# Designing an antibody Fv against the S23 ribosomal protein

Our target is the S23 ribosomal protein from Mesotoga.

Target sequence: MGKSFAKDVYELTSFFPSDEKFGLVAQLRRAAVSVVSNIAEGAGKKHKKDFDHFLYLARGSLNETVAQLEISFEFGYMNRDRLDHIEMKAESINKML

Starting Fv, with each chain numbered sequentially: VH: EVQLVESGAEVKKPGASVKVSCKASGYKFTYFPIHWVRQAPGQRLEWMGWINPKRDRTKYSQKFQDRVTITRDTSASTAYMELSSLRSEDTAIYYCARLMEFDADNPSKSASPTFEYWGQGTLVTVSS VL: QSALTQPASVSGSPGQSITISCTGTSSDVGSLKFVSWFQQHPGKAPKLMLYDVSKRASGVSSRFSGSKSGNTASLTISGLQAEDEADYYCSSRDKSYNWVFGGGTKLTVL

Predicted complex (target, then binder):
């Protein structure tokens, strides 16, 4: 699920204006990858406390990504249909955490 | 065809509030933010803020954030801008505006969207 | 608050070319992100002419062109016509993605 979410963010941001390449595009892609990375790091831990810590970090990265996607929509960089689809994936991930 | 139709002109006294409406048609109202831009006589355009009507999220210009409130009624496809504590320098034409559509089938044409659609403007006069 | 500077007025004769400049003068707008140009006739709402520096809005004549060099954007109108007489505003976005407008340029066609 996290890998599919990050892939969708990369696909969406490929349509963004070139002026955002080192701005919003870079920030979104970094945050989306951090969701996957934190879930994977947590899954490798034997202790529940360590596992829960990384899931908390993953939730934070997920919230950051969703907020920046909504901002990107408000800037006009994507249509609502595309945003709604990826927000549904984000909510599914959030429930699993 | 996208249309933005604003409420009629208003005359207000200093210290009062004004609420301007912007009725949208020709598109799905929740699919685009509504922006508010004003122009005092002989002055430049000033961006005041926007509302994301689906999420009821707003952003305000720092100049106006203490006095402006932007709201919407999705069932009426209408956005509202309320400006409080009016002063004579708030005399201006108030426009609602919408960004151009992102074209997913031709993304090279959708590089940096800006205000393609404008209301007709609402004159607000503040005088004693 | 606005850091976009335009000349107050410019004039030209029918058939000539004219250029209107727009300069970012603060760190917030100096990169001139997402430059657009609006035409406004008296008593009318602004009309989008150019966006993203040089792209023409739908229905805008190829006589209108745009460019950017450093912190200055330019609107060029070739084959000047009487109906081009209007106020012209550049717009950009600051570092916080607020919309910022220039002071406007009154174009007179002599």
């Amino acid at each position: 699920m996290g890998k599919s979410f990050a892939k969708d963010v990369y696909e969406l941001t490929s349509f963004f204006p070139s002026d955002e390449k080192f701005g919003l595009v870079a920030q979104l892609r970094r945050a989306a990858v951090s969701v996957v990375s934190n879930i994977a790091e947590g899954a490798g831990k034997k202790h529940k406390k360590d596992f829960d810590h990384f899931l908390y970090l993953a939730r934070g990265s997920l919230n950051e990504t969703v907020a920046q996607l909504e901002i990107s929509f408000e800037f006009g960089y994507m249509n609502r249909d595309r945003l709604d689809h990826i927000e549904m994936k984000a909510e599914s991930i959030n429930k699993m955490l | 065809e996208v249309q933005l139709v604003e409420s009629g002109a208003e005359v207000k006294k200093p210290g009062a509030s004004v609420k301007v409406s912007c009725k949208a048609s020709g598109y799905k109202f929740t699919y685009f933010p509504i922006h508010w831009v004003r122009q005092a006589p002989g002055q430049r355009l000033e961006w005041m803020g926007w509302i994301n009507p689906k999420r009821d999220r707003t952003k305000y210009s720092q100049k106006f954030q203490d006095r402006v409130t932007i709201t919407r009624d999705t069932s009426a496809s209408t956005a509202y801008m309320e400006l409080s504590s009016l002063r004579s320098e708030d005399t201006a034409i108030y426009y609602c505006a919408r960004l151009m559509e992102f074209d997913a089938d031709n993304p090279s044409k959708s590089a940096s969207p800006t205000f393609e659609y404008w209301g007709q403007g609402t004159l607000v006069t503040v005088s004693s | 608050q606005s850091a976009l500077t335009q000349p107050a007025s410019v004039s030209g004769s029918p058939g000539q070319s004219i250029t209107i400049s727009c300069t970012g003068t603060s760190s917030d707008v100096g990169s001139l992100k997402f430059v657009s140009w609006f035409q406004q006739h008296p008593g009318k709402a602004p009309k989008l002419m150019l966006y993203d520096v040089s792209k023409r809005a739908s229905g805008v004549s190829s006589r209108f062109s745009g460019s950017k060099s450093g912190n200055t954007a330019s609107l060029t109108i070739s084959g000047l016509q009487a109906e081009d007489e209007a106020d012209y505003y550049c717009s950009s976005r600051d570092k916080s993605y607020n919309w910022v407008f220039g002071g406007g340029t009154k174009l007179t066609v002599l």

Every structure and binding effect we discuss is a model's computed estimate, plausible but never measured.

## The light chain and the acidic pair D19 and E20

We begin with light Y97K, and predicted binding to the target improves greatly. The tyrosine in CDR-L3 hydrogen bonds to target E20 and rests against E20 and F75. Lysine keeps the F75 contact and forms salt bridges with both D19 and E20 of the target. Nearby, light R93 gains a hydrogen bond to the backbone of target F75, while heavy P33 loses touch with target E74.

Lysine probably suits this spot because its carbon chain can lie against a ring while its charged tip serves two acids. We carry this design forward as the parent, meaning the best design so far.

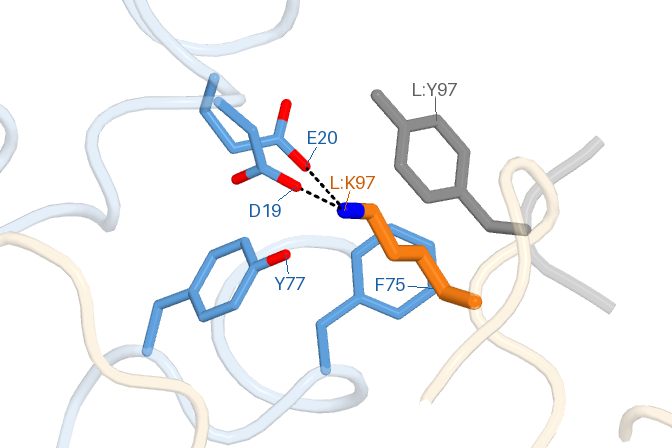
Light Y97K beside target D19, E20, F75 and Y77, with the old side chain gray, the new one orange and target residues blue. Here and below, any dashes link polar atoms that lie close in one sampled model; the description keeps to bonds found in a majority of the models.

## The heavy loops around target F73 to R80

Next come heavy L99W, F102Y and A111G. Against the parent, they are predicted to leave a poorer binder. Heavy L99 only grazes target F75 and G76, whereas tryptophan presses on both and on E74. But tyrosine at heavy 102 gives up target F15 and a backbone hydrogen bond to N79, and glycine loses a faint contact with target P17. Those losses may outweigh the added packing.

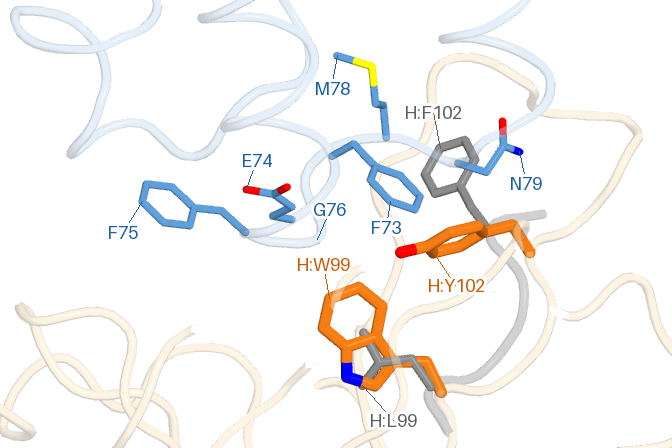
Heavy F102Y and L99W near target E74, F75, G76, M78 and N79, with the old binder laid onto the new pose.

Heavy K54E, K109S and P113I together are predicted to reduce affinity sharply, and the model cannot place the binder reliably. In the parent, heavy K54 forms a salt bridge with target D84, heavy K109 brushes target F15, and heavy P113 sits on target G76. An acid facing D84 is a plausible culprit, though we cannot separate the swaps.

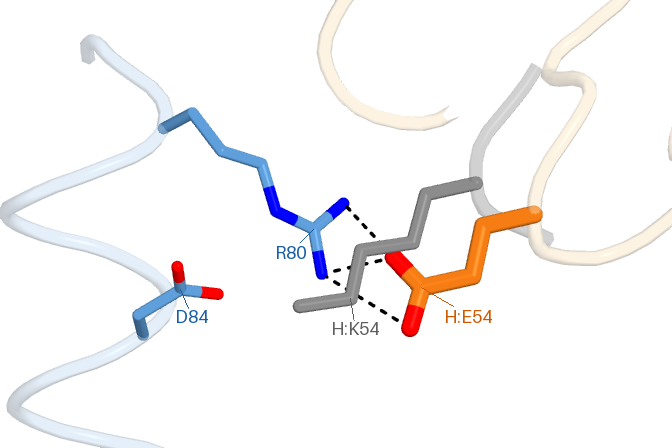
Heavy K54E with target R80 and D84.

Now take heavy F32Y alone, which is computed to be harmful for binding. Either ring makes only glancing contact with target F73. Farther away, heavy F102 loses its backbone hydrogen bond to target N79, but the local contacts do not explain the result.

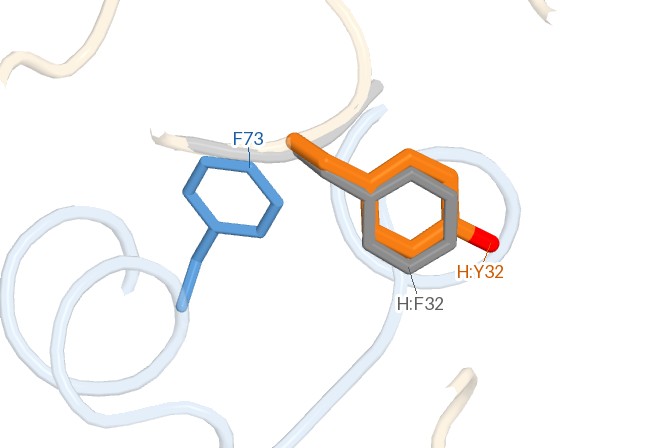
Heavy F32Y with target F73.

If we made heavy T30G, Y31R and P113L, we would expect binding to be badly compromised. Glycine drops the threonine's faint contacts, arginine puts a positive charge against target R80, and leucine hardly reaches target G76, where proline sits snugly. The whole binder shifts, costing heavy F102 its hold on target F15 and N79. Charge repulsion and altered loop shape could both contribute.

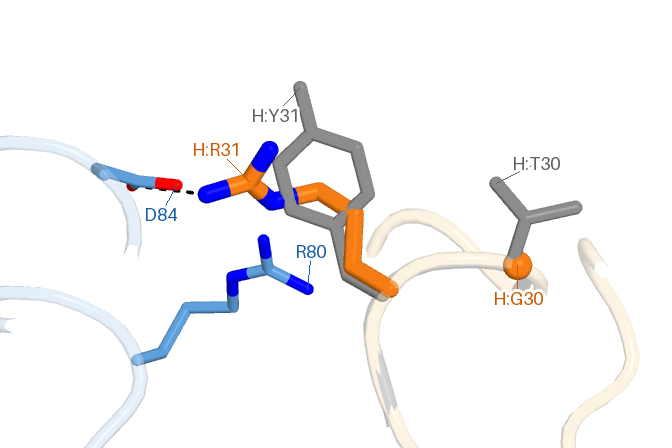
Heavy Y31R and T30G near target R80 and D84, with the old binder laid onto the new pose.

After heavy N52D, predicted binding falls steeply. The parent's asparagine, in CDR-H2, hydrogen bonds to target E70 and E74; with aspartate, no dependable complex emerges. The two side chains are almost the same size, so the likely trouble is replacing a hydrogen bond donor with a negative charge beside two acids.

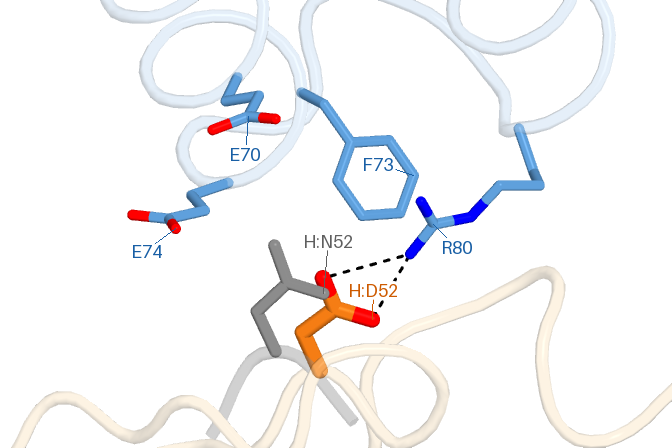
Heavy N52D with target E70, F73, E74 and R80.

Against the parent, heavy L99I is predicted to give a weaker binder. Leucine skims target F75 and G76, and isoleucine skims only G76. Heavy Y31 and N52 pick up contacts, but heavy F102 loses its backbone hydrogen bond to target N79. Perhaps changing the shape at the base of CDR-H3 disturbs the loop farther along.

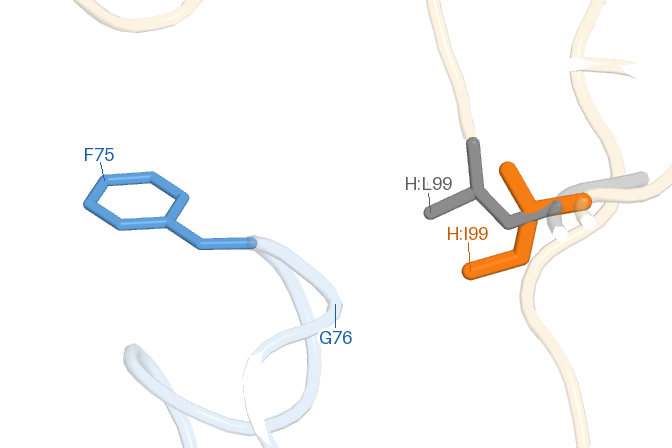
Heavy L99I with target F75 and G76.

## CDR-H2, its neighbours and the charged contacts

Our next step combines heavy R55Y, R57H and K109L, and is predicted to lower affinity greatly. In the parent, heavy R55 forms salt bridges with target E70 and E87, heavy R57 forms one with target E74, and heavy K109 scarcely meets the target. The variant has no trustworthy placement. Removing two positive charges from this acidic patch seems the likeliest cause.

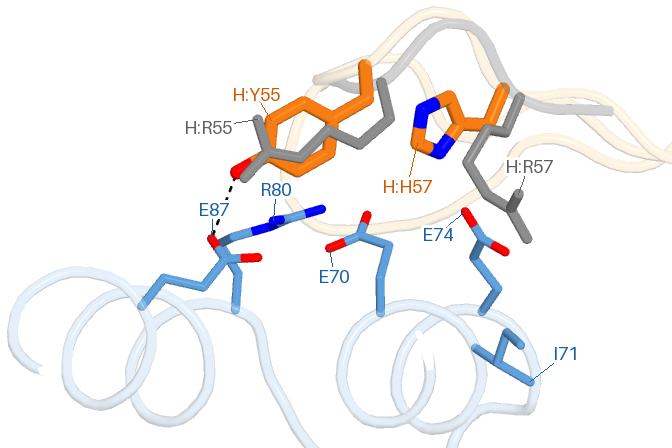
Heavy R55Y and R57H with target E70, I71, E74, R80 and E87.

For binding, heavy P33H and L99F with light K97Y are modelled as very harmful. Again the binder's position is uncertain, so we have only the old contacts to go on. The light swap removes the lysine that pairs with target D19 and E20, while the heavy swaps add bulk near target F73, F75 and G76. Any of them could share the blame.

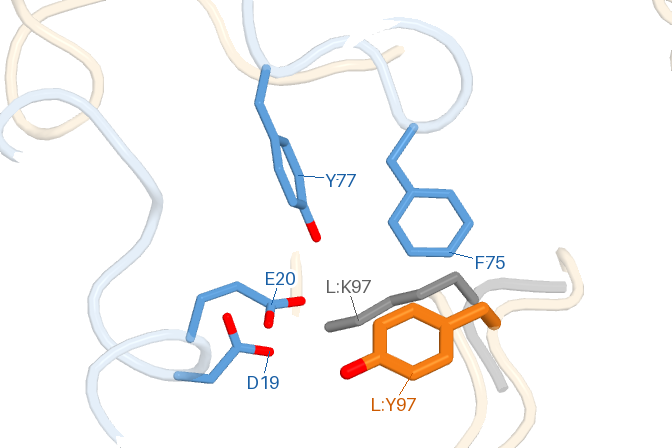
Light K97Y near target D19, E20, F75 and Y77, with the variant laid onto the earlier design's pose.

With heavy K54Y alone, we would expect binding to be compromised. Tyrosine still lies against target R80, and it removes a positive charge close to that arginine. However, the salt bridge to target D84 goes, as does the hydrogen bond from heavy N52 to target E70. The lysine's attraction apparently outweighs its repulsion.

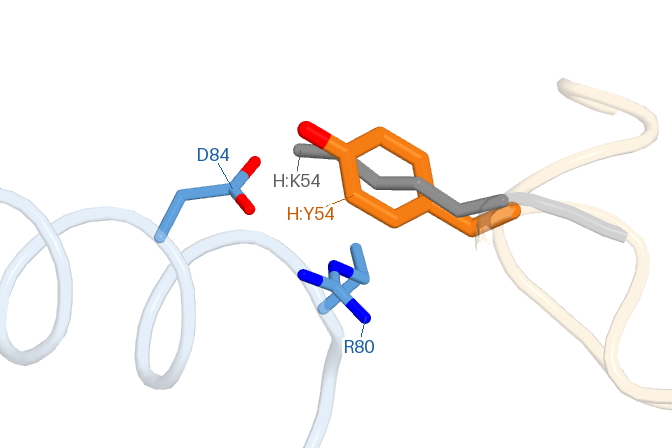
Heavy K54Y with target R80 and D84.

Now we exchange one aromatic ring for another at heavy Y31F, heavy F32Y and light F34W, and predicted binding is reduced. Each ring keeps its partners, and heavy F31 adds target D81. Heavy F102 gains target Y77 but loses F15 and the backbone hydrogen bond to N79. Heavy F32Y is unfavorable by itself, so the other two swaps need not be at fault.

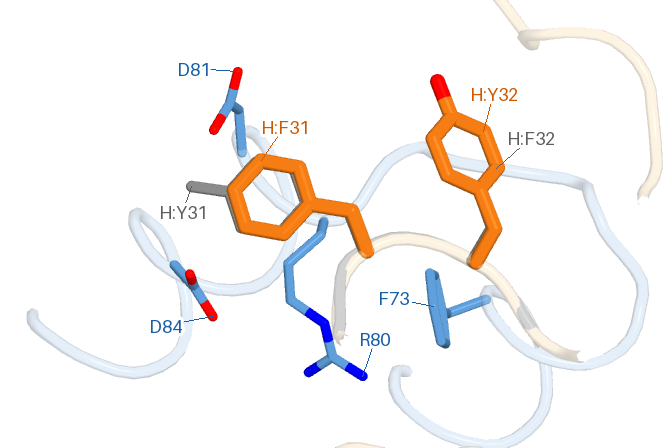
Heavy Y31F and F32Y with target F73, R80, D81 and D84.

Heavy N52Q is predicted to leave a much poorer binder than the parent. Glutamine keeps the amide that asparagine offers to target E70 and E74, yet the model finds no convincing way to seat the binder. The difference is a single methylene, which suggests that length matters here along with hydrogen bonding.

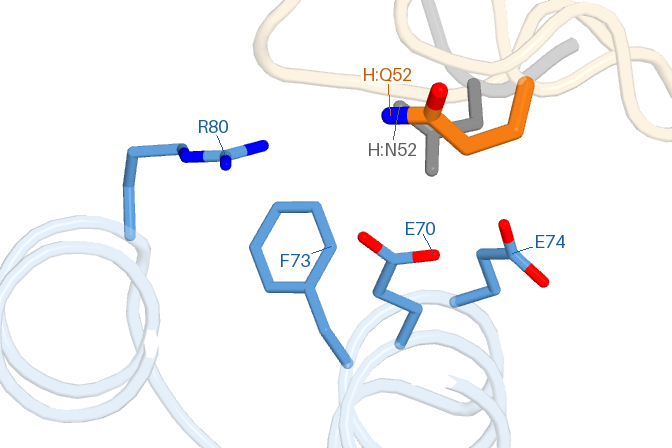
Heavy N52Q with target E70, F73, E74 and R80.

Compared with the parent, heavy K54E, L99E and P107I are predicted to cut affinity severely, and the new contacts are too uncertain to read. This step reverses the charge facing target D84, puts an acid near target F75, and replaces a proline resting on target F15. Extra negative charge probably suits this acidic surface poorly, although no swap is isolated.

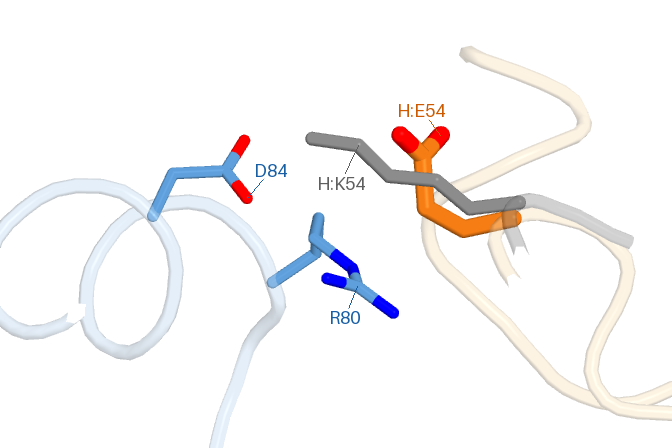
Heavy K54E near target R80 and D84, with the variant laid onto the earlier design's pose.

## The tip of CDR-H3 and the patch around target E74

Heavy P33L, A104Y and N106P together are computed to be beneficial for binding. Alanine at heavy 104 has no lasting contact, but tyrosine reaches target F15, M78, N79 and R82 and hydrogen bonds to the N79 backbone. A ring with a polar tip seems well matched to that partly greasy, partly polar surface. Leucine at heavy 33 keeps target F73 and adds E74. Heavy 106 makes no steady contact before or after, though proline may stiffen the loop.

Elsewhere, heavy N52 trades its hydrogen bond to target E70 for one to R80, heavy F102 gains target Y77, and heavy P113 loosens from target G76. All three swaps go into the new parent.

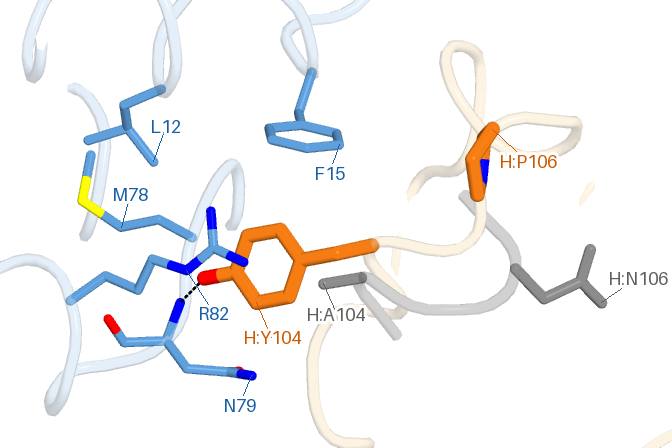
Heavy A104Y and N106P with target L12, F15, M78, N79 and R82.

If we added heavy T30I, W50Y and N52Y, we would expect binding to suffer greatly. Isoleucine loses a slight touch on target R80, while tyrosine at heavy 50 stays against target E74 and adds a hydrogen bond to it. Tyrosine at heavy 52 leans on target F73 and gives up the hydrogen bonds to E74 and R80. Given the single swaps at heavy 52, that loss is our leading suspect.

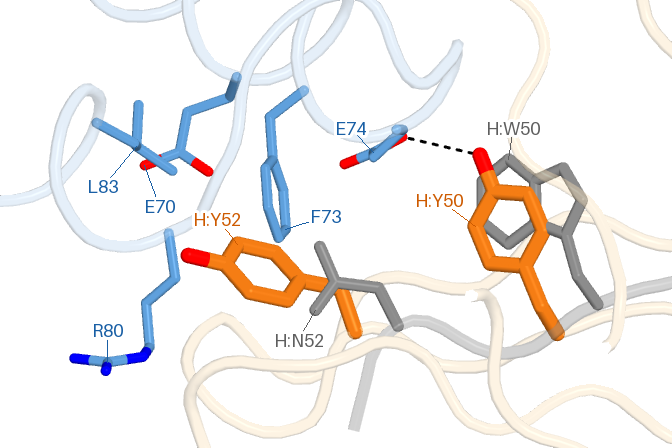
Heavy N52Y and W50Y with target E70, F73, E74, R80 and L83.

After heavy Y104S, predicted binding is reduced. Serine keeps none of the tyrosine's contacts with target F15, M78, N79 and R82, and heavy F102 also lets go of target F15. Because this swap stands alone, it supports a contribution from the tyrosine itself. A hydroxyl without the ring presumably cannot span the gap.

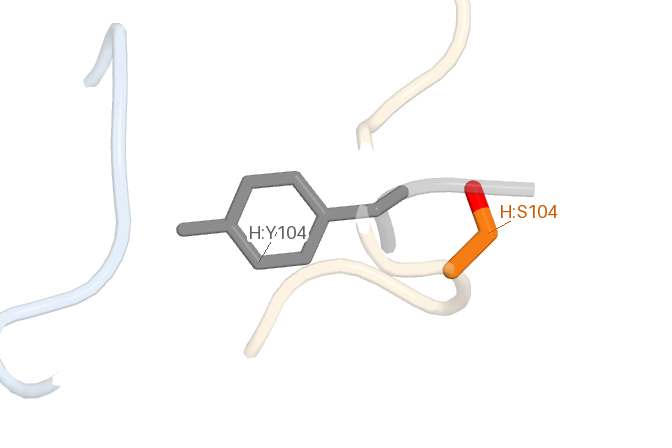
Heavy Y104S, with the old binder laid onto the new pose and no target residue close enough to draw.

Heavy F102W and Y104I with light K97R are predicted to make a poorer binder than the parent. Tryptophan keeps the backbone hydrogen bond to target N79 but loses the packing against F15, Y77 and M78. Isoleucine touches target L12, F15 and M78, giving up N79 and R82. Arginine retains both salt bridges and adds a hydrogen bond to target Y77, so the heavy swaps look more likely to be responsible.

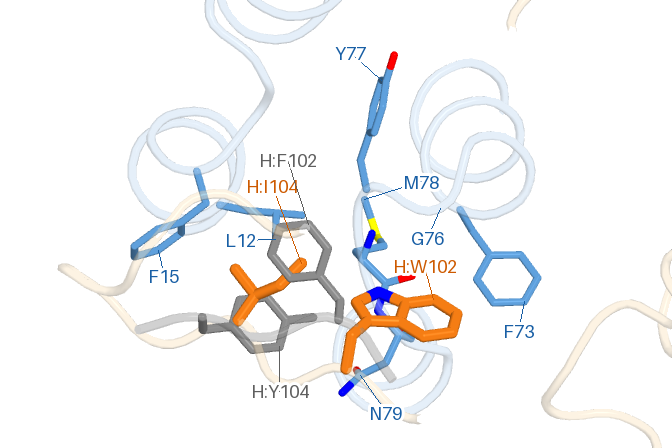
Heavy Y104I and F102W with target L12, F15, Y77, M78 and N79.

Heavy R57Y, compared with the parent, is predicted to reduce affinity greatly. The arginine's salt bridge with target E74 gives way to a ring lying against E70. Heavy N52 and light K33 gain polar contacts, but heavy F102 loses its grip on target F15, Y77 and N79. That salt bridge may therefore help position the whole binder.

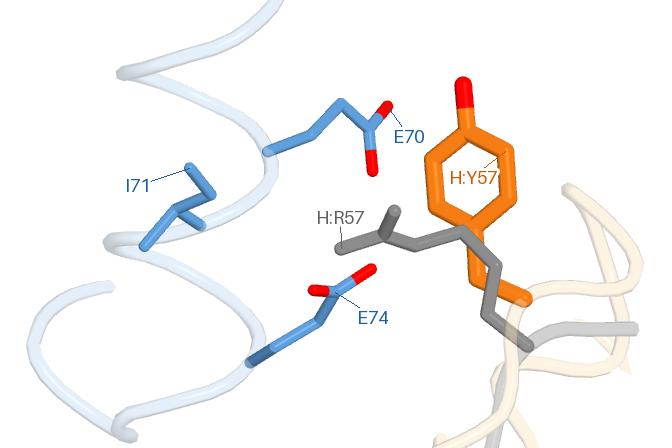
Heavy R57Y with target E70, I71 and E74.

## The whole interface

The best design carries light Y97K with heavy P33L, A104Y and N106P. It is predicted to bind far better than the starting Fv, and its interface is modelled with confidence.

Final sequence: VH: EVQLVESGAEVKKPGASVKVSCKASGYKFTYFLIHWVRQAPGQRLEWMGWINPKRDRTKYSQKFQDRVTITRDTSASTAYMELSSLRSEDTAIYYCARLMEFDYDPPSKSASPTFEYWGQGTLVTVSS VL: QSALTQPASVSGSPGQSITISCTGTSSDVGSLKFVSWFQQHPGKAPKLMLYDVSKRASGVSSRFSGSKSGNTASLTISGLQAEDEADYYCSSRDKSKNWVFGGGTKLTVL

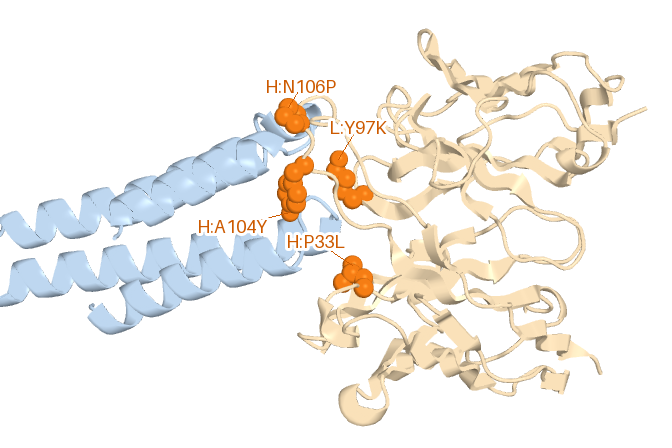
The final complex, with the target pale blue, the binder pale orange and side chains that differ from the start as orange spheres.

So what does this target want? The predictions favor positive side chains facing its acids: light K97 at target D19 and E20, heavy K54 at target D84, and heavy R57 at target E74. Heavy R55, at target E70 and E87, fits that pattern, though it is never changed alone. Among these charges, heavy 52 does best as asparagine, a short, neutral hydrogen bonding partner.

They also favor aromatic packing around target F15 and M78, with phenylalanine at heavy 102 and tyrosine at heavy 104, each also hydrogen bonded to target N79. At the fringes, they prefer heavy F32 and L99 as they are.

What they advise against is adding acids to CDR-H2, trading its salt bridges for rings, lengthening heavy 52, or shrinking heavy 104 until it no longer reaches the target.